Researcher: The target is a DUF4878 domain-containing protein from Parabacteroides. The site mixes methionine-rich helical surface with charged side chains, so how does a binder cover the greasy parts without stranding a charge? We start from a 79-residue minibinder.

Target sequence: MKLTKQTFVFSLLILLLASCSGNNNTPEAVALSFTKDIYTANFDKTKKVCTEEAKKVMDMFPAMMETYIPIMKKSNPKIEIKKCDIDESGTEATVTLNVINGLNMMKGKINTDPDPQTATVYLQKEEDKWLVSRFK

Starting binder: SKIVVRDKDGEEYEVDKDVLLDLLDVIERKTKSPAVKEIVRKIRERVKKAPKRIDASDKNAEHQAATVIAKRAQEIGAQ

The two are predicted to dock like this:
């Protein structure tokens, strides 16, 4: 029992270290790149890290955000991880991010206020990859 | 008139029904995706039939799309 427990913990640590070498191996890295791609209007790139259901939602964004695409592409937003919560099973995660100098969707312009906007990304693990399942 | 769209986490988006319907029309007209057209048409039918609210009841893309669109409509209405 003790050896089995230590073997599982050590194996989990090895998996976490391997995640540092891959773009899709941690919920934080996936959420960060996804959020950056959203706020720079790279909507097609976002689909590469989405579940099949979330891809359908992302397909709306070119049409829904069309009038803002030029200003979003000129923006230089900074995305910072605020919090990451992983569930007990290690298969679902919630990442909260700060968005600095990104489009303010309430105002329809780039946010120049000192207070950052908040984004939330929900992820699930599929075949050893973290994928975005929904966001807000 | 107002309609409330409730997301999976219980967050509610109170939006002007006409603003929501106008945004749905814009998305349907401009999208090149047949799947998006179908999703938007289903959402429009739910909005037209709803008395005052649409609740989160499932996990499919239609409901997630409805909440994203409702949030965008709320932002437009606040401008």
């Amino acid at each position: 029992m003790k050896l089995t427990k230590q073997t599982f913990v050590f194996s989990l640590l090895i998996l976490l270290l391997a995640s540092c070498s891959g773009n899709n191996n941690t919920p934080e890295a996936v959420a960060l790149s996804f959020t950056k791609d959203i706020y720079t209007a790279n909507f097609d790139k976002t689909k590469k890290v989405c579940t099949e259901e979330a891809k359908k939602v992302m397909d709306m964004f070119p049409a829904m955000m069309e009038t803002y695409i030029p200003i979003m592409k000129k923006s230089n937003p900074k995305i910072e991880i605020k919090k990451c919560d992983i569930d007990e099973s290690g298969t679902e995660a919630t990442v909260t991010l700060n968005v600095i100098n990104g489009l303010n969707m309430m105002k329809g312009k780039i946010n120049t206020d000192p207070d950052p906007q908040t984004a939330t990304v929900y992820l699930q693990k599929e075949e050893d990859k973290w994928l975005v399942s929904r966001f807000k | 008139s107002k309609i409330v769209v409730r997301d999976k986490d219980g967050e509610e988006y109170e939006v002007d029904k006409d603003v929501l319907l106008d945004l749905l029309d814009v998305i349907e007209r401009k999208t090149k995706s047949p799947a998006v057209k179908e999703i938007v048409r289903k959402i429009r039918e739910r909005v037209k039939k709803a008395p005052k609210r649409i609740d989160a009841s499932d996990k499919n893309a239609e409901h997630q799309a409805a909440t994203v669109i409702a949030k965008r409509a709320q932002e437009i209405g606040a401008q």

Modeller: Every structure and outcome here is computed, and nothing is measured. The binder's helices lie against the target's Met60 and Met64, while acids on its first two strands and their connecting loop face the target's Arg134 and Lys136.

Researcher: The first design mutates the binder's aspartate 7 to glutamate, aspartate 9 to glutamine and glutamate 11 to histidine. Does it bind worse than the start?

Modeller: Yes, far worse by prediction, with no reliable pose. All three acids originally pair with target Lys136, and Asp9 also engages target Arg134 and Tyr122. Removing two negative charges may be the cause, though the mutations can't be separated.

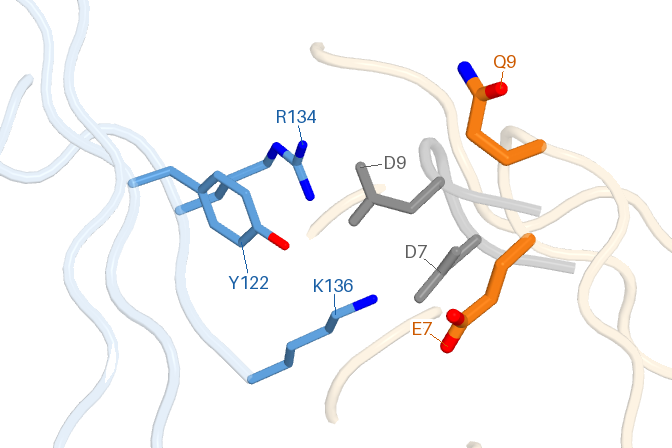
Aspartate 9 to glutamine and aspartate 7 to glutamate, overlaid on the earlier pose near target Tyr122, Arg134 and Lys136, with old side chains gray, new ones orange and target residues blue. Here and below, any dashes link polar atoms that lie close in one sampled model; the text follows the consensus of the predictions, so the two can differ.

Researcher: How does isoleucine 27 to phenylalanine change binding?

Modeller: It erodes predicted binding severely. Ile27, in the first helix, rests on target Met64. The variant has no dependable placement, perhaps because a rigid ring won't fit there.

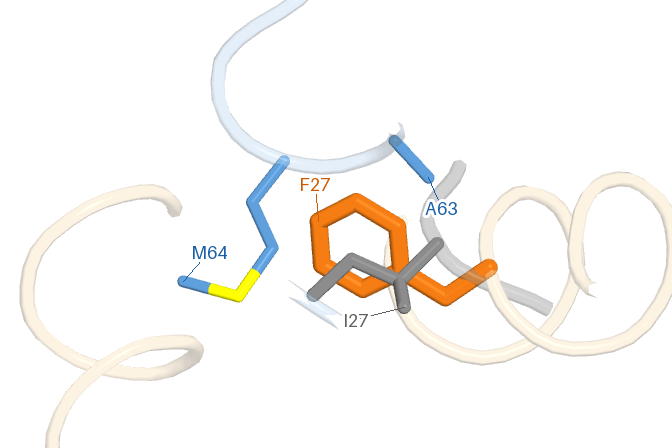
Isoleucine 27 to phenylalanine beside target Ala63 and Met64.

Researcher: Do lysine 2 to glutamate, isoleucine 3 to valine and glutamine 64 to leucine loosen the hold?

Modeller: Yes, the modelled hold is greatly reduced, and the pose is uncertain. Only Gln64, in the third helix, starts with steady contacts, against target Val57 and Arg134. Losing its amide could matter, but so could altering the first strand.

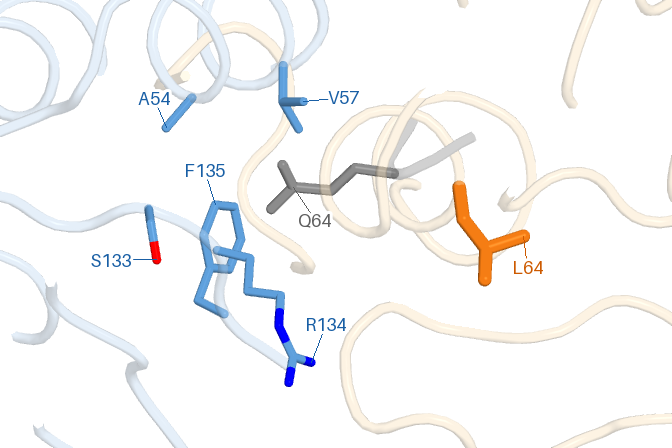
Glutamine 64 to leucine, overlaid on the earlier pose near target Val57, Ser133 and Arg134.

Researcher: Would I regret ordering threonine 31 to valine?

Modeller: No, it improves predicted binding and becomes the running best. This loop residue grazes target Asp59 and Ala63 before, and Asp59 and Met60 after. Swapping hydroxyl for methyl may reseat its neighbours: binder Ile27 gains target Met60, and binder Val36 and Ile39 gain target Lys56, although some packing on target Asp59 and Glu66 goes.

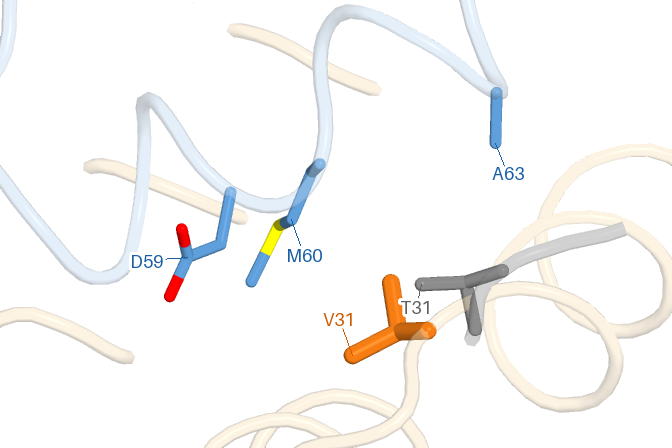
Threonine 31 to valine near target Asp59, Met60 and Ala63.

Researcher: Is a design with valine 26 to alanine, isoleucine 69 to phenylalanine and lysine 71 to glutamate worse than the running best?

Modeller: Yes, it is predicted to be far worse and finds no convincing pose. Ile69 sits against target Met60 and Met64, whereas the other two only skim the target. Crowding by the ring is one possible explanation.

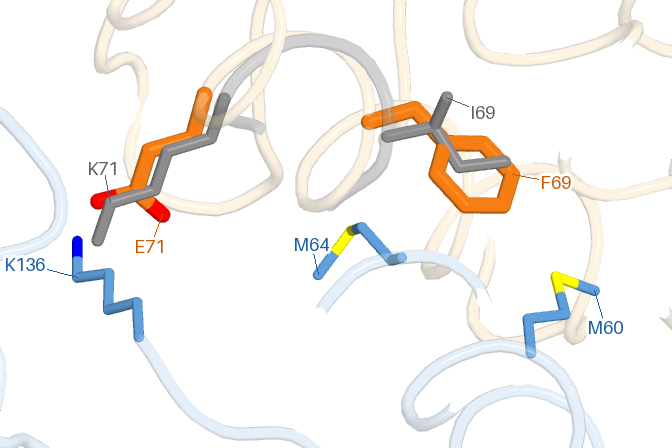
Isoleucine 69 to phenylalanine and lysine 71 to glutamate near target Met60, Met64 and Lys136.

Researcher: What do aspartate 9, valine 68 and alanine 78, each to methionine, do together?

Modeller: They sharply weaken computed binding. Binder Met68 trades target Met64 for Phe135, and binder Met78 settles on target Met106. But Met9 loses aspartate's hydrogen bond and both salt bridges, and binder Asp7 loses its bridge too. The new greasy contacts apparently can't compensate.

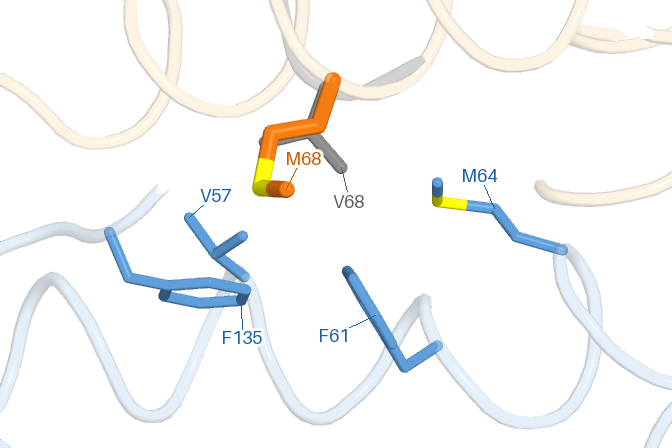
Valine 68 to methionine among target Val57, Phe61, Met64 and Phe135.

Researcher: Does lysine 30 to alanine reduce the hold?

Modeller: Yes, drastically in the prediction, leaving no trustworthy pose. From the first helix, Lys30 lies against target Ala63 and forms a salt bridge with target Glu66. Alanine has neither the reach nor the charge, and either could matter.

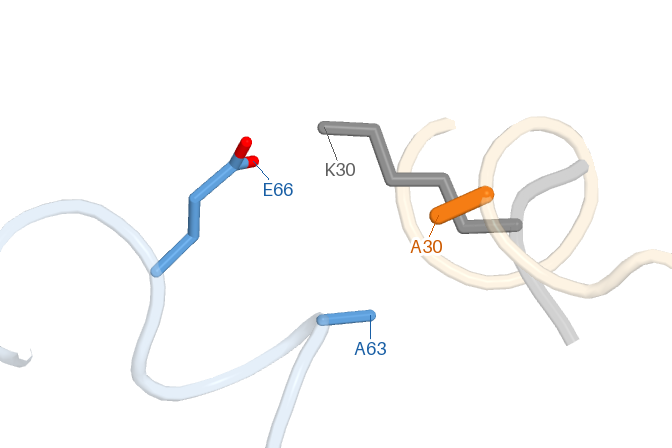
Lysine 30 to alanine, overlaid on the earlier pose near target Ala63 and Glu66.

Researcher: Would I regret aspartate 7 to glutamate, lysine 59 to arginine and arginine 72 to lysine?

Modeller: Probably; predicted binding falls steeply and the pose is unresolved. Every charge is kept, which suggests shape matters. Asp7's bridge may depend on length, and Arg72 covers target Met64 and Tyr68 while hydrogen-bonding to Met64's backbone. Binder Lys59 has no steady contact. No single mutation can be blamed.

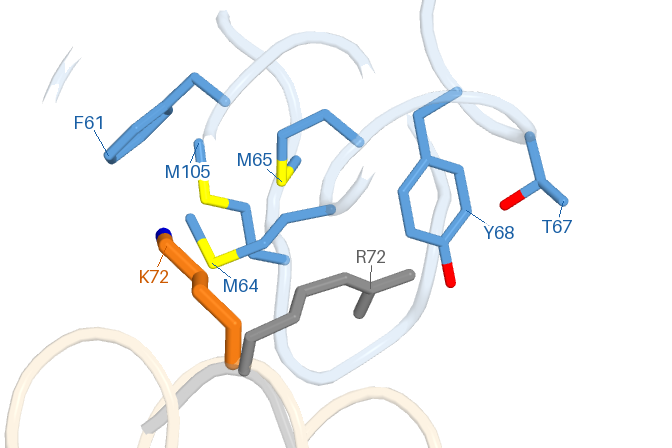
Arginine 72 to lysine, overlaid on the earlier pose near target Met64, Met65 and Tyr68.

Researcher: Is the lysine 8 to glutamate variant a worse binder?

Modeller: No, it is predicted to be better, and we carry it forward. Lys8 puts a positive charge against target Arg134. Glutamate keeps the packing and turns that likely repulsion into a salt bridge. Binder Gln79 also gains contact with target Met106.

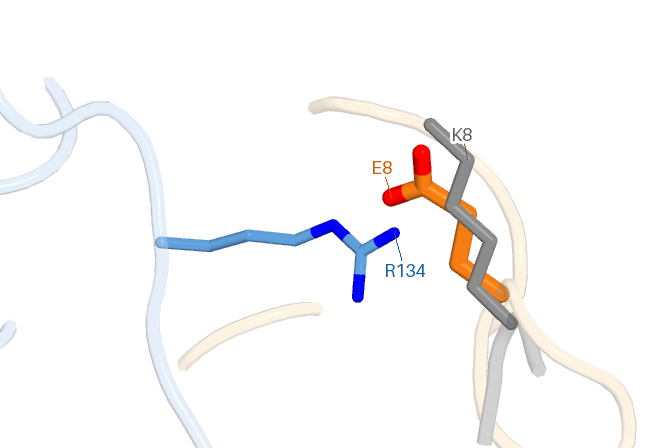
Lysine 8 to glutamate beside target Arg134.

Researcher: How does glutamine 79 to tyrosine affect binding?

Modeller: It erodes modelled binding. The terminal Gln79 hydrogen-bonds to target Tyr68 and the backbone of Met105, and leans on Met106. Tyrosine gives these up to bond with the backbone of target Lys107 and Gly108, seemingly a poor exchange.

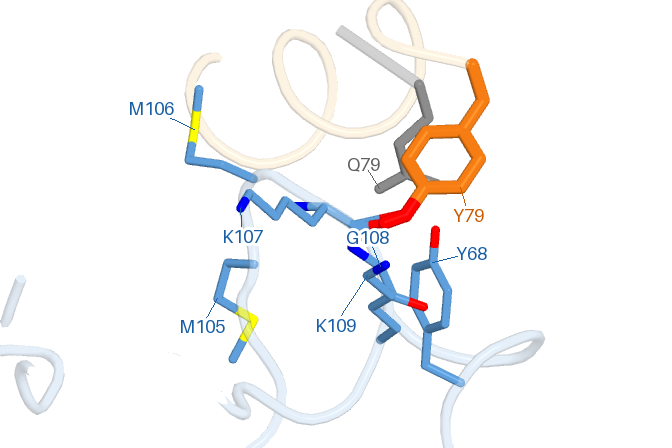
Glutamine 79 to tyrosine near target Tyr68 and Met105 through Lys109.

Researcher: Does combining tyrosine 13 to aspartate, isoleucine 39 to aspartate and glutamine 79 to tyrosine loosen the hold?

Modeller: Yes, the expected hold is far weaker, with no clear pose. Tyr13 only brushes target Lys136, but Ile39, in the second helix, contacts target Lys56 and Met60. Burying an acid there could add to the cost Tyr79 carries alone.

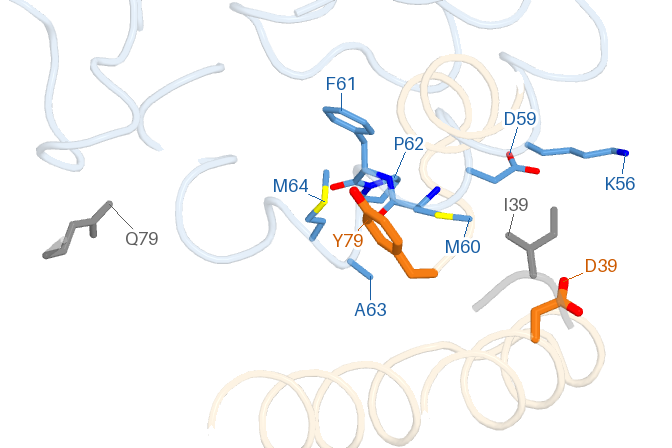
Glutamine 79 to tyrosine and isoleucine 39 to aspartate, overlaid on the earlier pose, with target Lys56, Met60 and Met64.

Researcher: Would I regret alanine 35 to glutamate, aspartate 58 to glycine and arginine 72 to phenylalanine?

Modeller: No, predicted binding improves, and all three join the running best. Glu35 makes a new salt bridge with target Lys56. Phe72 gives up arginine's hydrogen bond but keeps target Met64, Met65 and Tyr68 and adds Met105, fitting company for an aromatic ring. Binder position 58 has no steady contact either way, and some packing on target Met60 goes. The credit can't be divided.

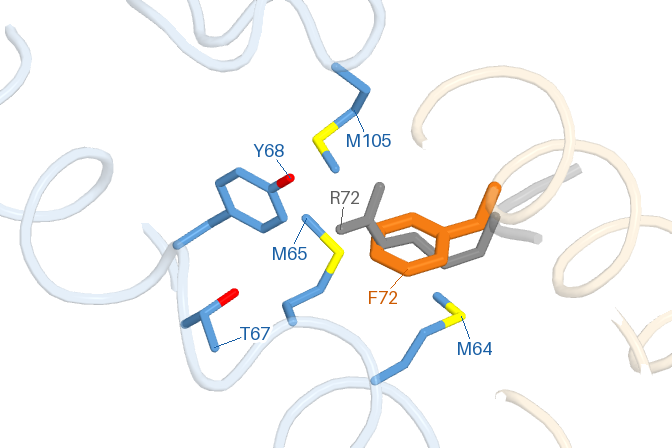
Arginine 72 to phenylalanine among target Met64, Met65, Tyr68 and Met105.

Researcher: Is the design with glutamate 35 to glutamine, alanine 61 to glycine and isoleucine 69 to leucine worse?

Modeller: Yes, worse in the prediction. Gln35 lets go of target Lys56, and Gly61 loses alanine's packing on target Glu53 and Lys56. Leu69 still meets target Met60. Either loss could contribute.

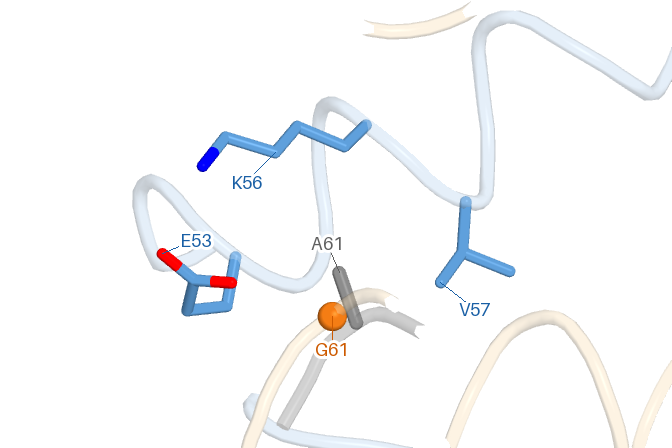
Alanine 61 to glycine near target Glu53, Lys56 and Val57.

Researcher: What does valine 36 to tryptophan do?

Modeller: It badly erodes predicted binding. Val36 touches target Lys56 and Asp59, and tryptophan adds Val57, Met60 and a hydrogen bond to Lys56's backbone. Yet binder Ile39 and Ala65 lose their packing. The bulk may displace them, though the contacts hardly explain so large a drop.

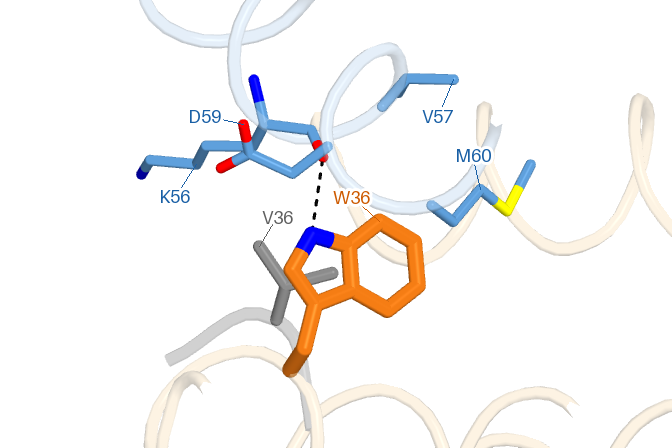
Valine 36 to tryptophan against target Lys56, Val57, Asp59 and Met60.

Researcher: Does glutamate 11 to aspartate reduce the hold?

Modeller: No, the computed hold is about the same, so the running best keeps glutamate. Either acid reaches target Lys136 from the second strand, suggesting some freedom in length.

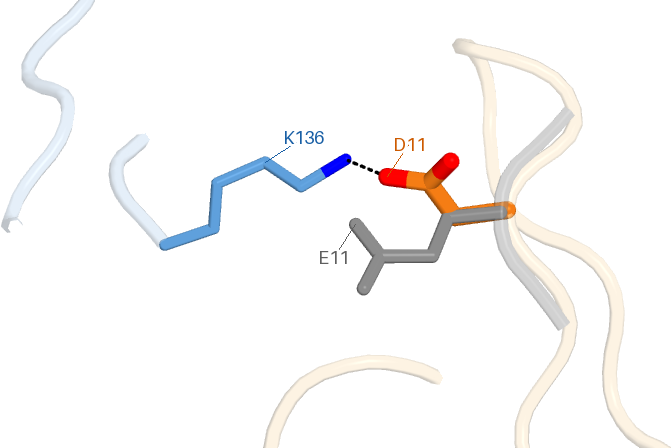
Glutamate 11 to aspartate beside target Lys136.

Researcher: Would I regret alanine 61 to glycine alone?

Modeller: Probably; predicted binding gets worse. The backbone hydrogen bond to target Glu53 survives, but the methyl's packing on Glu53 and Lys56 disappears, and binder Gln79 loses its bond to target Tyr68. Glycine may also loosen the third helix.

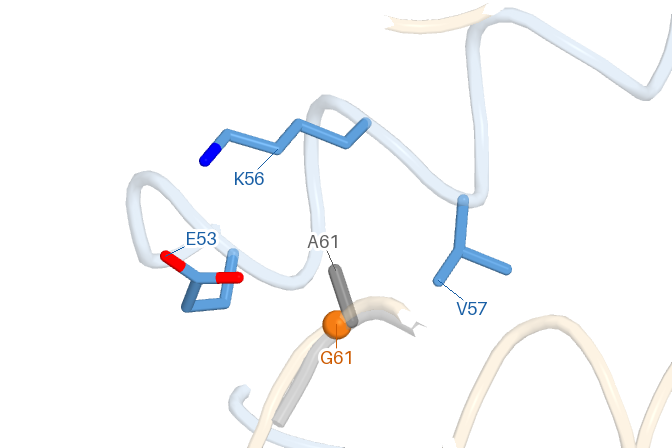
Alanine 61 to glycine beside target Glu53, Lys56 and Val57.

Researcher: Is the design with glutamate 8 to glutamine, glutamate 35 to aspartate and glutamine 79 to arginine worse?

Modeller: No, the predictions are comparable, and the running best stays. Gln8 hydrogen-bonds to target Arg134 in place of the salt bridge, and Asp35 no longer holds target Lys56. Arg79 keeps the bond to target Tyr68 and spreads along Met106, Lys107 and Gly108. Either that compensates or those two bridges are dispensable.

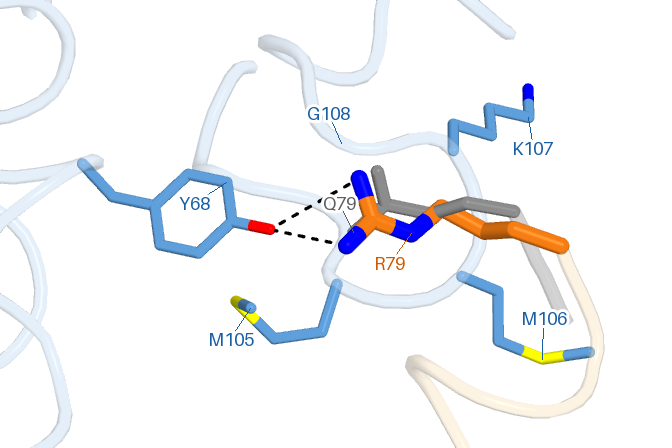
Glutamine 79 to arginine near target Tyr68, Met106, Lys107 and Gly108.

Researcher: How does aspartate 7 to tryptophan change binding?

Modeller: It weakens modelled binding. The ring lies on target Arg134 and Lys136 but forfeits the salt bridge, and binder Asp9 loses its links to target Tyr122 and Arg134. Packing seems a poor substitute for this polar network.

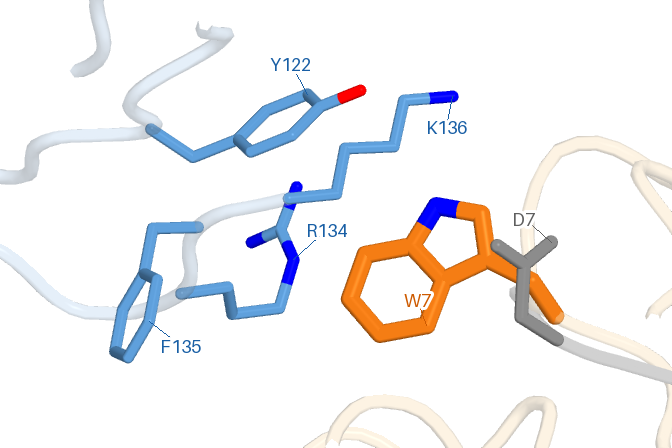
Aspartate 7 to tryptophan near target Tyr122, Arg134 and Lys136.

Researcher: Do glutamate 8 to aspartate, asparagine 60 to histidine and glutamine 64 to proline loosen the hold?

Modeller: Yes, the predicted hold is reduced. Asp8 still pairs with target Arg134, but binder Asp7 and Asp9 each lose a salt bridge. His60 drops a faint contact with target Glu53. Pro64 loses glutamine's hydrogen bond to the backbone of target Ser133 and may distort its helix. The causes remain entangled.

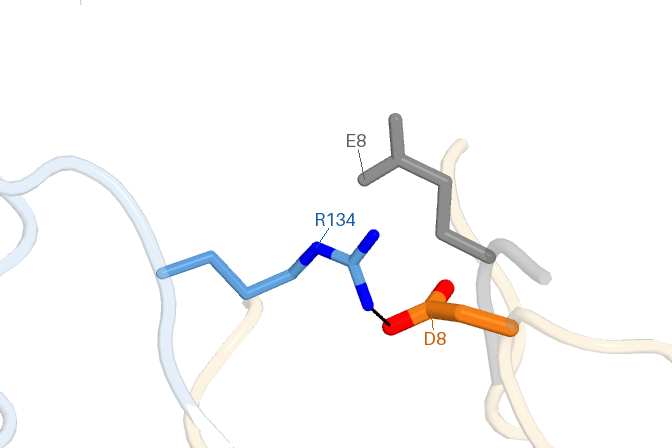
Glutamate 8 to aspartate beside target Arg134.

Researcher: Which design is best overall?

Modeller: The one carrying lysine 8 to glutamate, threonine 31 to valine, alanine 35 to glutamate, aspartate 58 to glycine and arginine 72 to phenylalanine. It is predicted to bind far better than the start, with a confidently modelled interface.

Final binder: SKIVVRDEDGEEYEVDKDVLLDLLDVIERKVKSPEVKEIVRKIRERVKKAPKRIDASGKNAEHQAATVIAKFAQEIGAQ

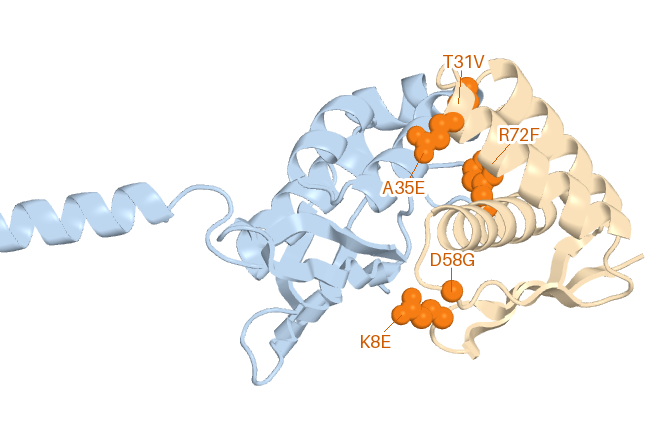
The whole final complex, with the target pale blue, the binder pale orange and side chains that differ from the start as orange spheres.

Researcher: So what does this target want from a binder?

Modeller: The predictions favor acids at binder positions 7, 9 and 11, facing target Arg134 and Lys136, with glutamate rather than lysine at 8. They favor binder Lys30 opposite target Glu66, while binder Glu35 looks more negotiable.

Along the target's helical surface, they favor modest hydrophobic side chains on the binder: Ile27, Val31, Val36, Ile39, Ala61, Val68 and Ile69. Binder Phe72 suits the patch around target Met64, Tyr68 and Met105, though its gain is never isolated. Binder position 79 seems to want a flexible polar side chain that reaches target Tyr68.

They disfavor aromatic rings at binder positions 7, 27, 36 and 79, glycine at 61, and trading the acidic cluster's salt bridges for greasy contact.